# A minibinder against uroporphyrinogen-III synthase

The target was uroporphyrinogen-III synthase from Burkholderiales.

Target sequence: MPRPVVITRPAAQAGELASLVAALGREAVLFPLLEIHPLPDPAPLQAALAALERYALVAFVSPNAIDAAFAARPMWPAGMTLAVVGEGSRMALARHGVTDGNATILRPLDSRRSDSEGLLAALDKSLLPGKEVLIIRGENGRELLADALRAAGARVTTVAAYRRSAPVPEAGQFAQLVRLIESSCDWIVTSSEAMRNLVEIVGQAGGEGAVAKMQQQHLLLPHARIAESARLMGFMNITETGSGDEGLLAALQSRP

Starting binder sequence: DDDDDDWDMTPAERRRLRRLVRLQLRLLESDSARARRGRREVRARARRELPGLPDVVFRWHFEE

Co-folded model of the target and the binder:
Amino acid sequence: MPRPVVITRPAAQAGELASLVAALGREAVLFPLLEIHPLPDPAPLQAALAALERYALVAFVSPNAIDAAFAARPMWPAGMTLAVVGEGSRMALARHGVTDGNATILRPLDSRRSDSEGLLAALDKSLLPGKEVLIIRGENGRELLADALRAAGARVTTVAAYRRSAPVPEAGQFAQLVRLIESSCDWIVTSSEAMRNLVEIVGQAGGEGAVAKMQQQHLLLPHARIAESARLMGFMNITETGSGDEGLLAALQSRP
Amino acid sequence: DDDDDDWDMTPAERRRLRRLVRLQLRLLESDSARARRGRREVRARARRELPGLPDVVFRWHFEE
């Protein structure tokens, strides 16, 4: 009997993966561990986007940053140089009509490094002095990319485009969670924040006993940092996948 | 992919990195023997003081 596959992405981003999991003959269960919200005041984002032509590079730190930016400004100049941290973000650009055919899209050379570190390896530091760079990110986030580009001589503007929050489960969702951790499931978790939310919510649902059961579940994690967080939280059954839905699906097929 | 994850260097580690980067940038203004020696010393300090720094970030700041 194949184990259910639990998808923990924000609800708006789970549907395509759920369909692909179902196409593999596996039960897809949605249990979002993050909620993505627009900013209460979009004016700073709108102002940054009003002058896109001035930037030698626009970097997006996530698919959420891309979706928020295009919601705020649907039509972008042709021939822009854009940077993304992985395949999920490249696909988000493609959903908005931005491809290698109409833009220069910089991305990590190593798909296993779907982060700012991986992007830095793909950038030419010598082209940055005196250039204006826009980084579009969440309300809170890493400063590594901005710091690195500024150190290389770029004039970097960062702008928040969205915020994240933990979900607040209802009693029925707690009962669902207990049922899931009492069975054997494959859990797809795509951020370190979601990992922390998982442990917190499981603790709320059933205390230390429930956490111990959750720690025995199988995790599919698309990034080394998420895997490291999970190990520190006591998870032992971890499969580190390639980035994007393709990597997740490949891992599900190789370990039924 | 989501680089907006809140996992990052501690504030203390980030301050140490920024200090070493500022020193490195000042030393790059010269190609004197003293400046080159100073840059090698900063690089050695970065390895000791920031042992968890990913190699690609280290190379970005402290090589070439």

All structures and binding outcomes described here were computational predictions, and none was measured experimentally.

## The third helix and the N-terminal loop

In the first round, predicted engagement of the target intensified with p.His61Leu. In the binder's third helix, histidine had rested against target Ala148. Leucine kept that contact and added a hydrogen bond from its backbone to target Lys125, while binder Val57 reached target Leu120 and binder Trp60 lost some contacts. A nonpolar side chain probably suited the alanine surface better. This variant became the parent sequence for further editing.

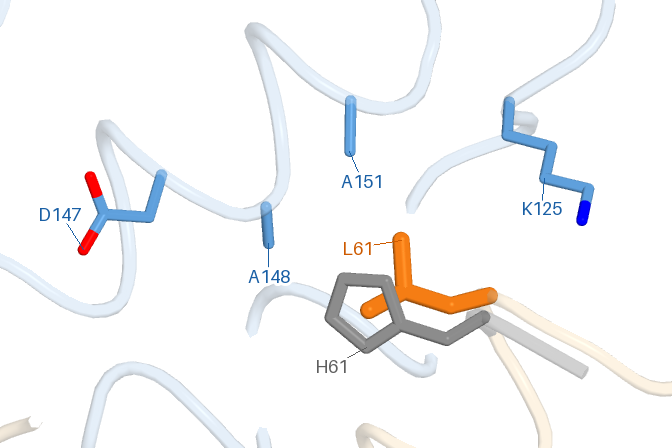
The p.His61Leu edit beside target Lys125 and Ala148, with the old side chain gray, the new one orange and target residues blue. These views use one predicted model apiece and draw its polar contacts as dashes; the text goes by what most predictions agree on, which may be fewer bonds.

Round 2 combined p.Asp4Gly with p.Leu25Met, and predicted binding worsened. In the binder's N-terminal loop, Asp4 had formed a hydrogen bond with target Tyr162 and a salt bridge with target Arg164; glycine offered only a backbone hydrogen bond to the arginine. Position 25, in the first helix, made no lasting target contact in either form. The lost carboxylate was the likelier cause, although the edits were not separated. Neither was retained.

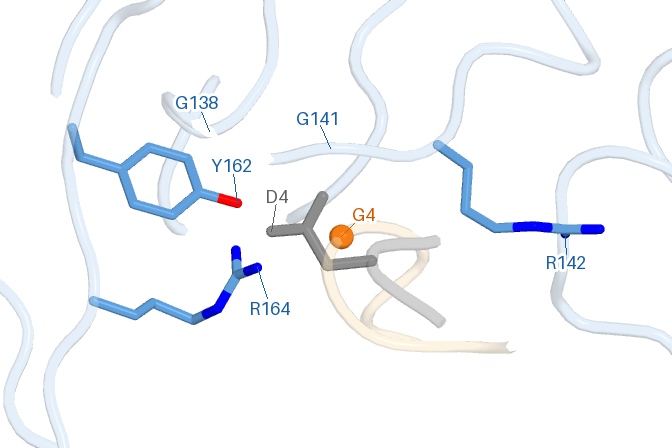
The p.Asp4Gly edit near target Tyr162 and Arg164.

For p.Asp6Gly with p.Met9Leu, in round 3, the prediction was a gain in binding. Loop position 6 only grazed the target before and after, and Leu9 lay against target Asp147 as methionine had. These contacts did not explain the gain, and neither edit could be credited alone. Both entered the parent sequence.

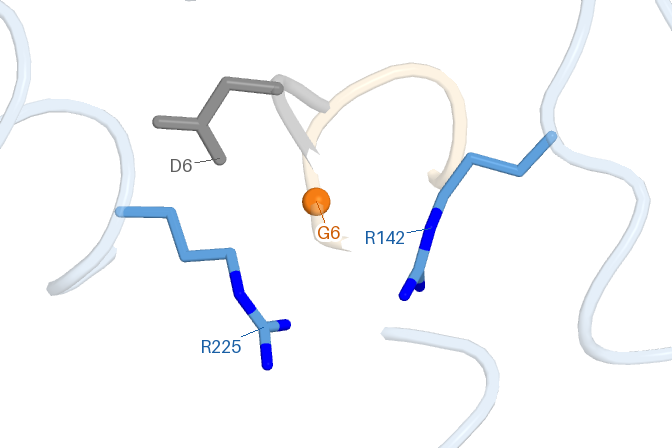
The p.Asp6Gly edit near target Arg142 and Arg225, with the old binder superimposed on the new pose.

With p.Asp5Leu, in round 4, modelled engagement persisted essentially unchanged. The loop aspartate had hydrogen-bonded to target Ser192 and Arg142, whereas leucine leaned on target Arg164 and Ser191. New hydrogen bonds from binder Asp2 and Asp4 may have offset the loss. The edit was not carried forward.

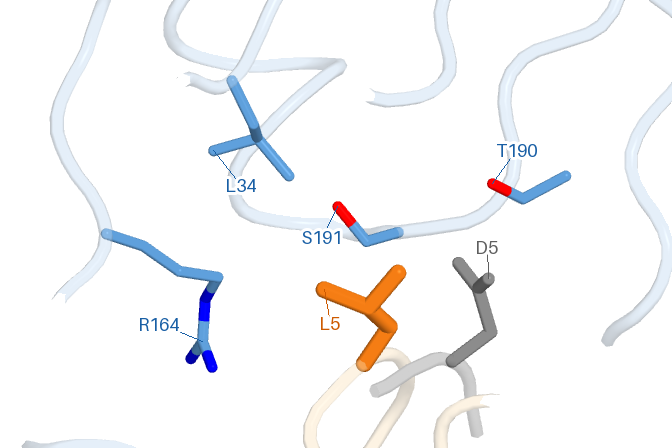
The p.Asp5Leu edit near target Arg164 and Ser191, with the old binder superimposed on the new pose.

Round 5 introduced p.Val56Asn, which weakened predicted binding. The third-helix valine had sat against target Glu117. Asparagine instead hydrogen-bonded to that residue's backbone and to target Arg113, bonds that perhaps failed to repay the cost of removing water from an amide. Valine was kept.

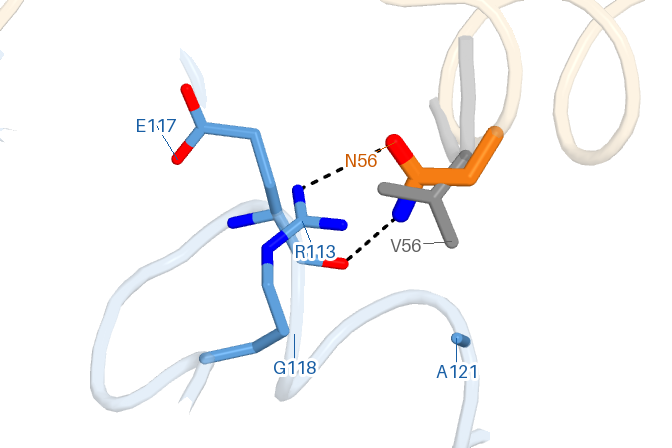
The p.Val56Asn edit beside target Arg113 and Glu117.

The computed result for p.Asp1Leu, in round 6, was a loss of binding. The binder's terminal aspartate had hydrogen-bonded to the backbone of target Gly86, Gly88 and Ser89, and to the serine side chain. This segment began a helix, where exposed amide groups commonly favor a carboxylate. Leucine, whose side chain could accept no such bonds, lay against target Thr190 instead. The parent sequence stood.

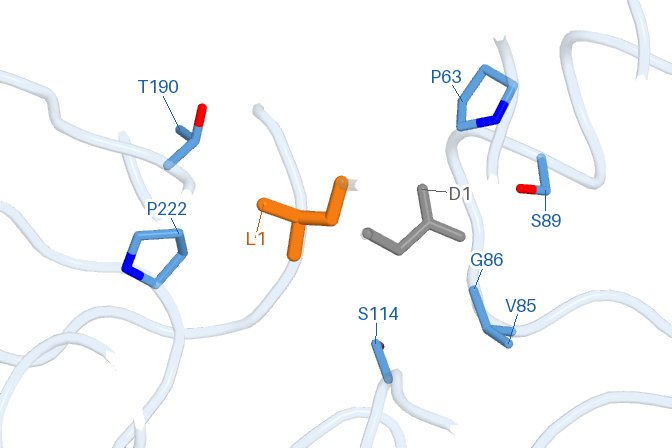
The p.Asp1Leu edit with target Gly86, Ser89 and Thr190.

## The helical body

Predicted engagement waned sharply with p.Trp60Glu in round 7. The third-helix tryptophan had nestled among target Leu120, Lys125, Leu128, Ala148 and Ala152, and hydrogen-bonded to the backbone of target Leu120 and Leu123. Glutamate contacted only Lys125. Its salt bridge there apparently could not replace a large ring in a mostly hydrophobic pocket, and the edit was discarded.

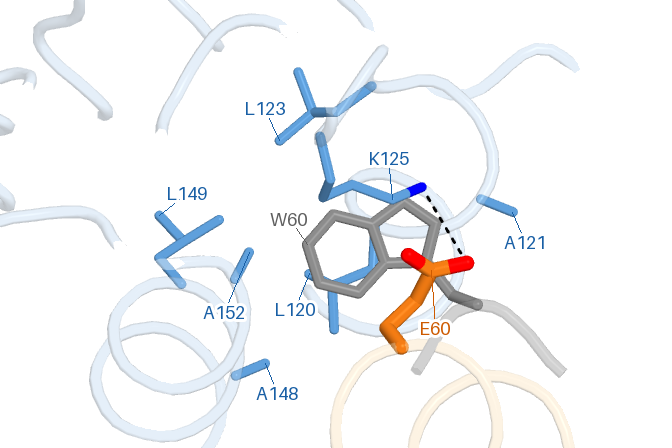
The p.Trp60Glu edit among target Leu120, Lys125, Ala148 and Ala152.

Round 8 paired p.Gln24Phe with p.Leu28Gln, and predicted binding held about level. Neither first-helix position touched the target consistently, before or after, which plausibly explained the tolerance, although binder Val57 and Leu61 lost some packing. The pair was not adopted.

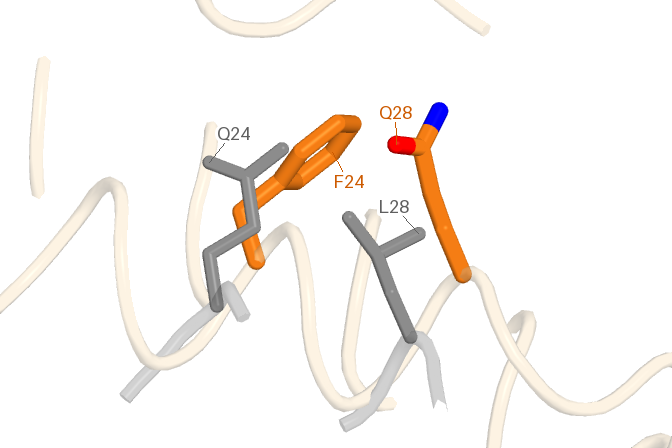
The p.Gln24Phe and p.Leu28Gln edits, with no target residue near enough to be drawn.

For p.Pro54Leu, in round 9, the prediction was a large loss of binding. Proline, in the loop before the third helix, had rested on target Glu117. The variant could not be placed reliably on the target, so no new contacts were available to explain the loss. Proline remained.

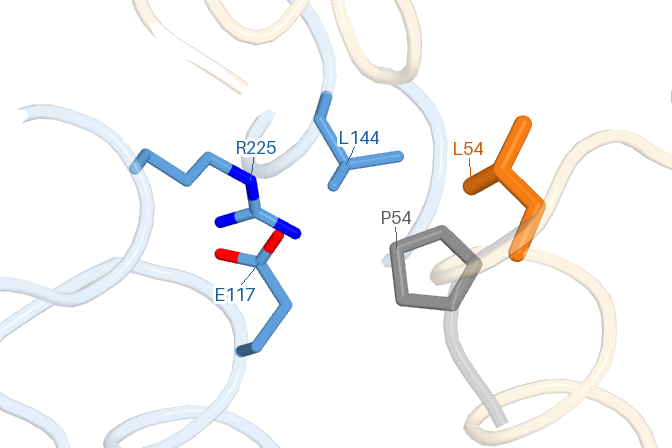
The p.Pro54Leu edit near target Glu117 and Leu144, with the variant superimposed on the earlier design's pose.

## The surface around target Arg142 to Leu144

Modelled engagement declined with p.Asp8Asn in round 10. Binder Asp8 had lain against target Arg142 and Glu143 and hydrogen-bonded to the backbone of target Glu143 and Leu144. Asparagine kept only the arginine contact. Its similar size suggested that charge mattered at this site, again the start of a target helix. The edit was dropped.

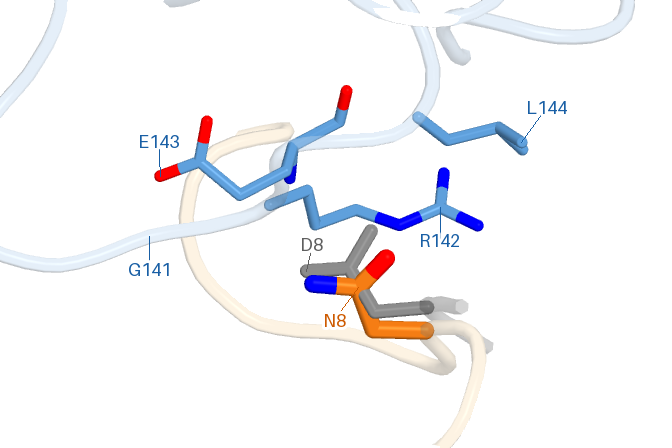
The p.Asp8Asn edit beside target Arg142, Glu143 and Leu144.

Round 11 placed p.Asp8Thr at the same loop position, and predicted binding worsened greatly. Threonine merely brushed target Glu143, and binder Asp5 lost its bond to the backbone of target Ser192. The neutral, branched side chain probably lacked both the charge and the reach of aspartate, which was retained.

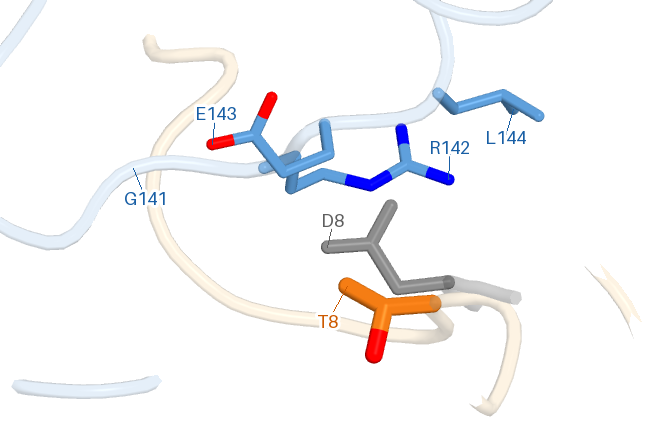
The p.Asp8Thr edit with target Gly141 through Leu144.

The computed result for p.Trp7Tyr with p.Leu28Gln, in round 12, was a gain in binding. Tyrosine preserved the loop's backbone hydrogen bond to target Arg142 and added contact with target Leu144, while position 28 still had no stable target partner. Elsewhere, binder Asp1 reached target Pro63 and binder Asp3 left target Val61. The new ring contact was a plausible cause, but tyrosine was not tested alone. Both edits joined the parent sequence.

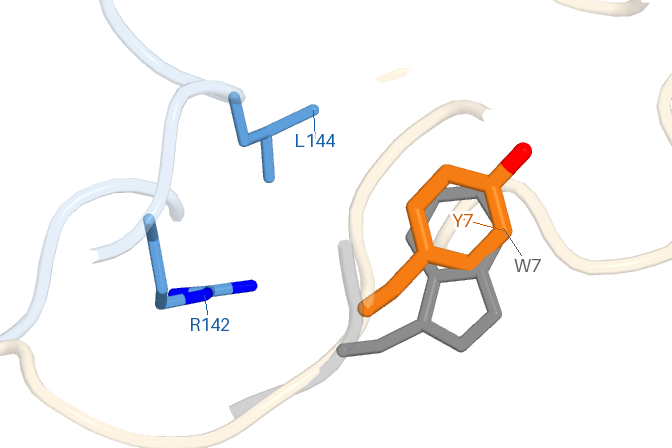
The p.Trp7Tyr edit beside target Arg142 and Leu144.

With p.Val57Leu, in round 13, predicted engagement fell steeply. The third-helix valine had fitted against target Glu117, Leu120 and Leu144, but leucine touched only Leu144. Since both side chains were hydrophobic, shape appeared to be decisive. Valine stayed.

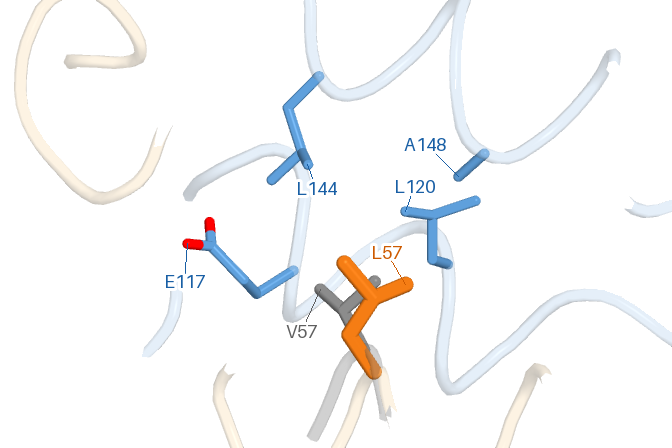
The p.Val57Leu edit among target Glu117, Leu120 and Leu144.

## Loop positions across the interface

Round 14 combined p.Asp5Tyr with the reversion p.Tyr7Trp, and predicted binding worsened. Binder Asp5 had hydrogen-bonded to target Arg142 and Ser192 and formed a salt bridge with target Arg196, whereas Tyr5 only skimmed the surface. Trp7 kept its backbone bond but lost contact with target Leu144. Either edit could have contributed, particularly as position 5 had earlier tolerated leucine. Neither was kept.

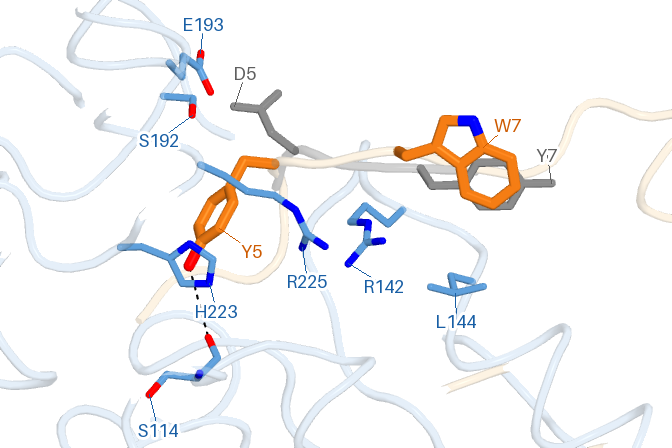
The p.Asp5Tyr and p.Tyr7Trp edits near target Arg142, Leu144 and Ser192.

For p.Asp1Leu with p.Leu61Trp, in round 15, the prediction was a large loss of binding. In the parent sequence, Asp1 had bonded to the target's Gly86 to Ser89 segment, and Leu61 had contacted target Lys125 and Ala148. The variant yielded no dependable bound arrangement and was discarded. Leucine at position 1 had already been unfavorable alone; added bulk at position 61 may have compounded the loss.

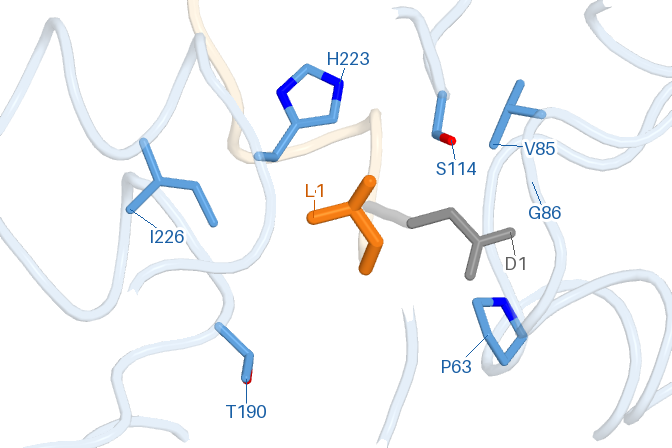
The p.Asp1Leu edit with target Pro63, Val85, Gly86 and Thr190.

With p.Asp2Asn and p.Pro54Lys, in round 16, modelled engagement remained about the same. Binder position 2 made only glancing contacts in either form, and Lys54 rested on target Glu117 as proline had. Proline was thus apparently replaceable, perhaps because lysine suited an acidic neighbor. The parent sequence was left unchanged.

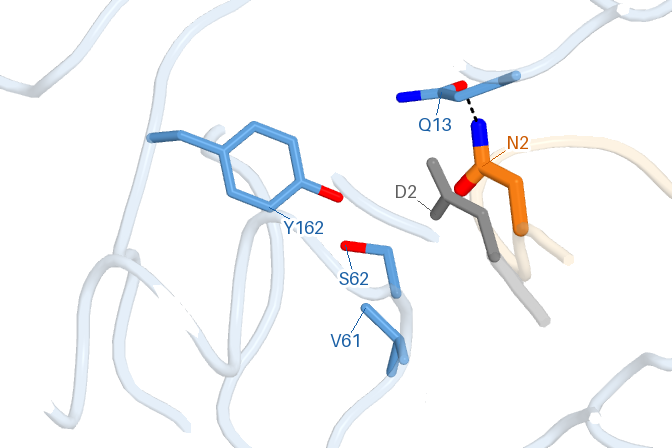
The p.Asp2Asn edit near target Gln13 and Val61, with the old binder superimposed on the new pose.

## The interface as a whole

The best design carried p.Asp6Gly, p.Trp7Tyr, p.Met9Leu, p.Leu28Gln and p.His61Leu. Its predicted binding was far better than that of the starting binder, and its interface was modelled with confidence.

Final binder sequence: DDDDDGYDLTPAERRRLRRLVRLQLRLQESDSARARRGRREVRARARRELPGLPDVVFRWLFEE

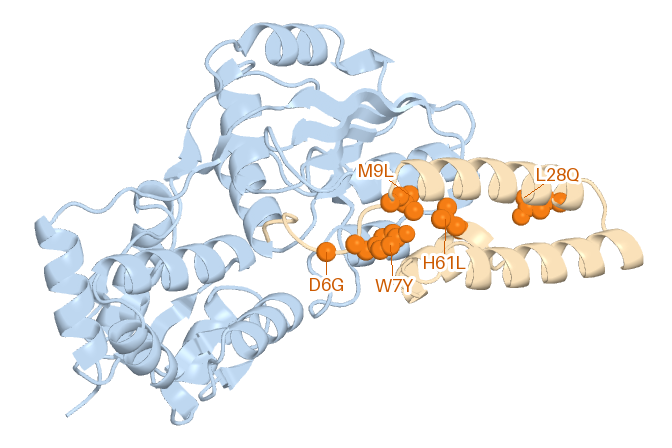
The final complex, with the target pale blue, the binder pale orange and side chains that differ from the start as orange spheres.

The predictions favored a binder that joined an acidic loop to a hydrophobic helical face. In the loop, they favored aspartate at positions 1 and 8, each bonding to the backbone at the start of a target helix. Binder Asp3 and Arg14 formed salt bridges with target Arg142 and Asp147, respectively, but were never varied. Asp4, Gly6, Tyr7 and Leu9 were supported only by paired edits. On the third helix, the preference was for a large aromatic tryptophan at position 60, compact valines at 56 and 57, and leucine over histidine at 61.

The predictions disfavored neutral replacements for binder Asp1 or Asp8, glutamate in place of Trp60, asparagine at 56, and leucine at 54 or 57. Even conservative edits were costly where a side chain's charge or shape appeared closely matched to the target.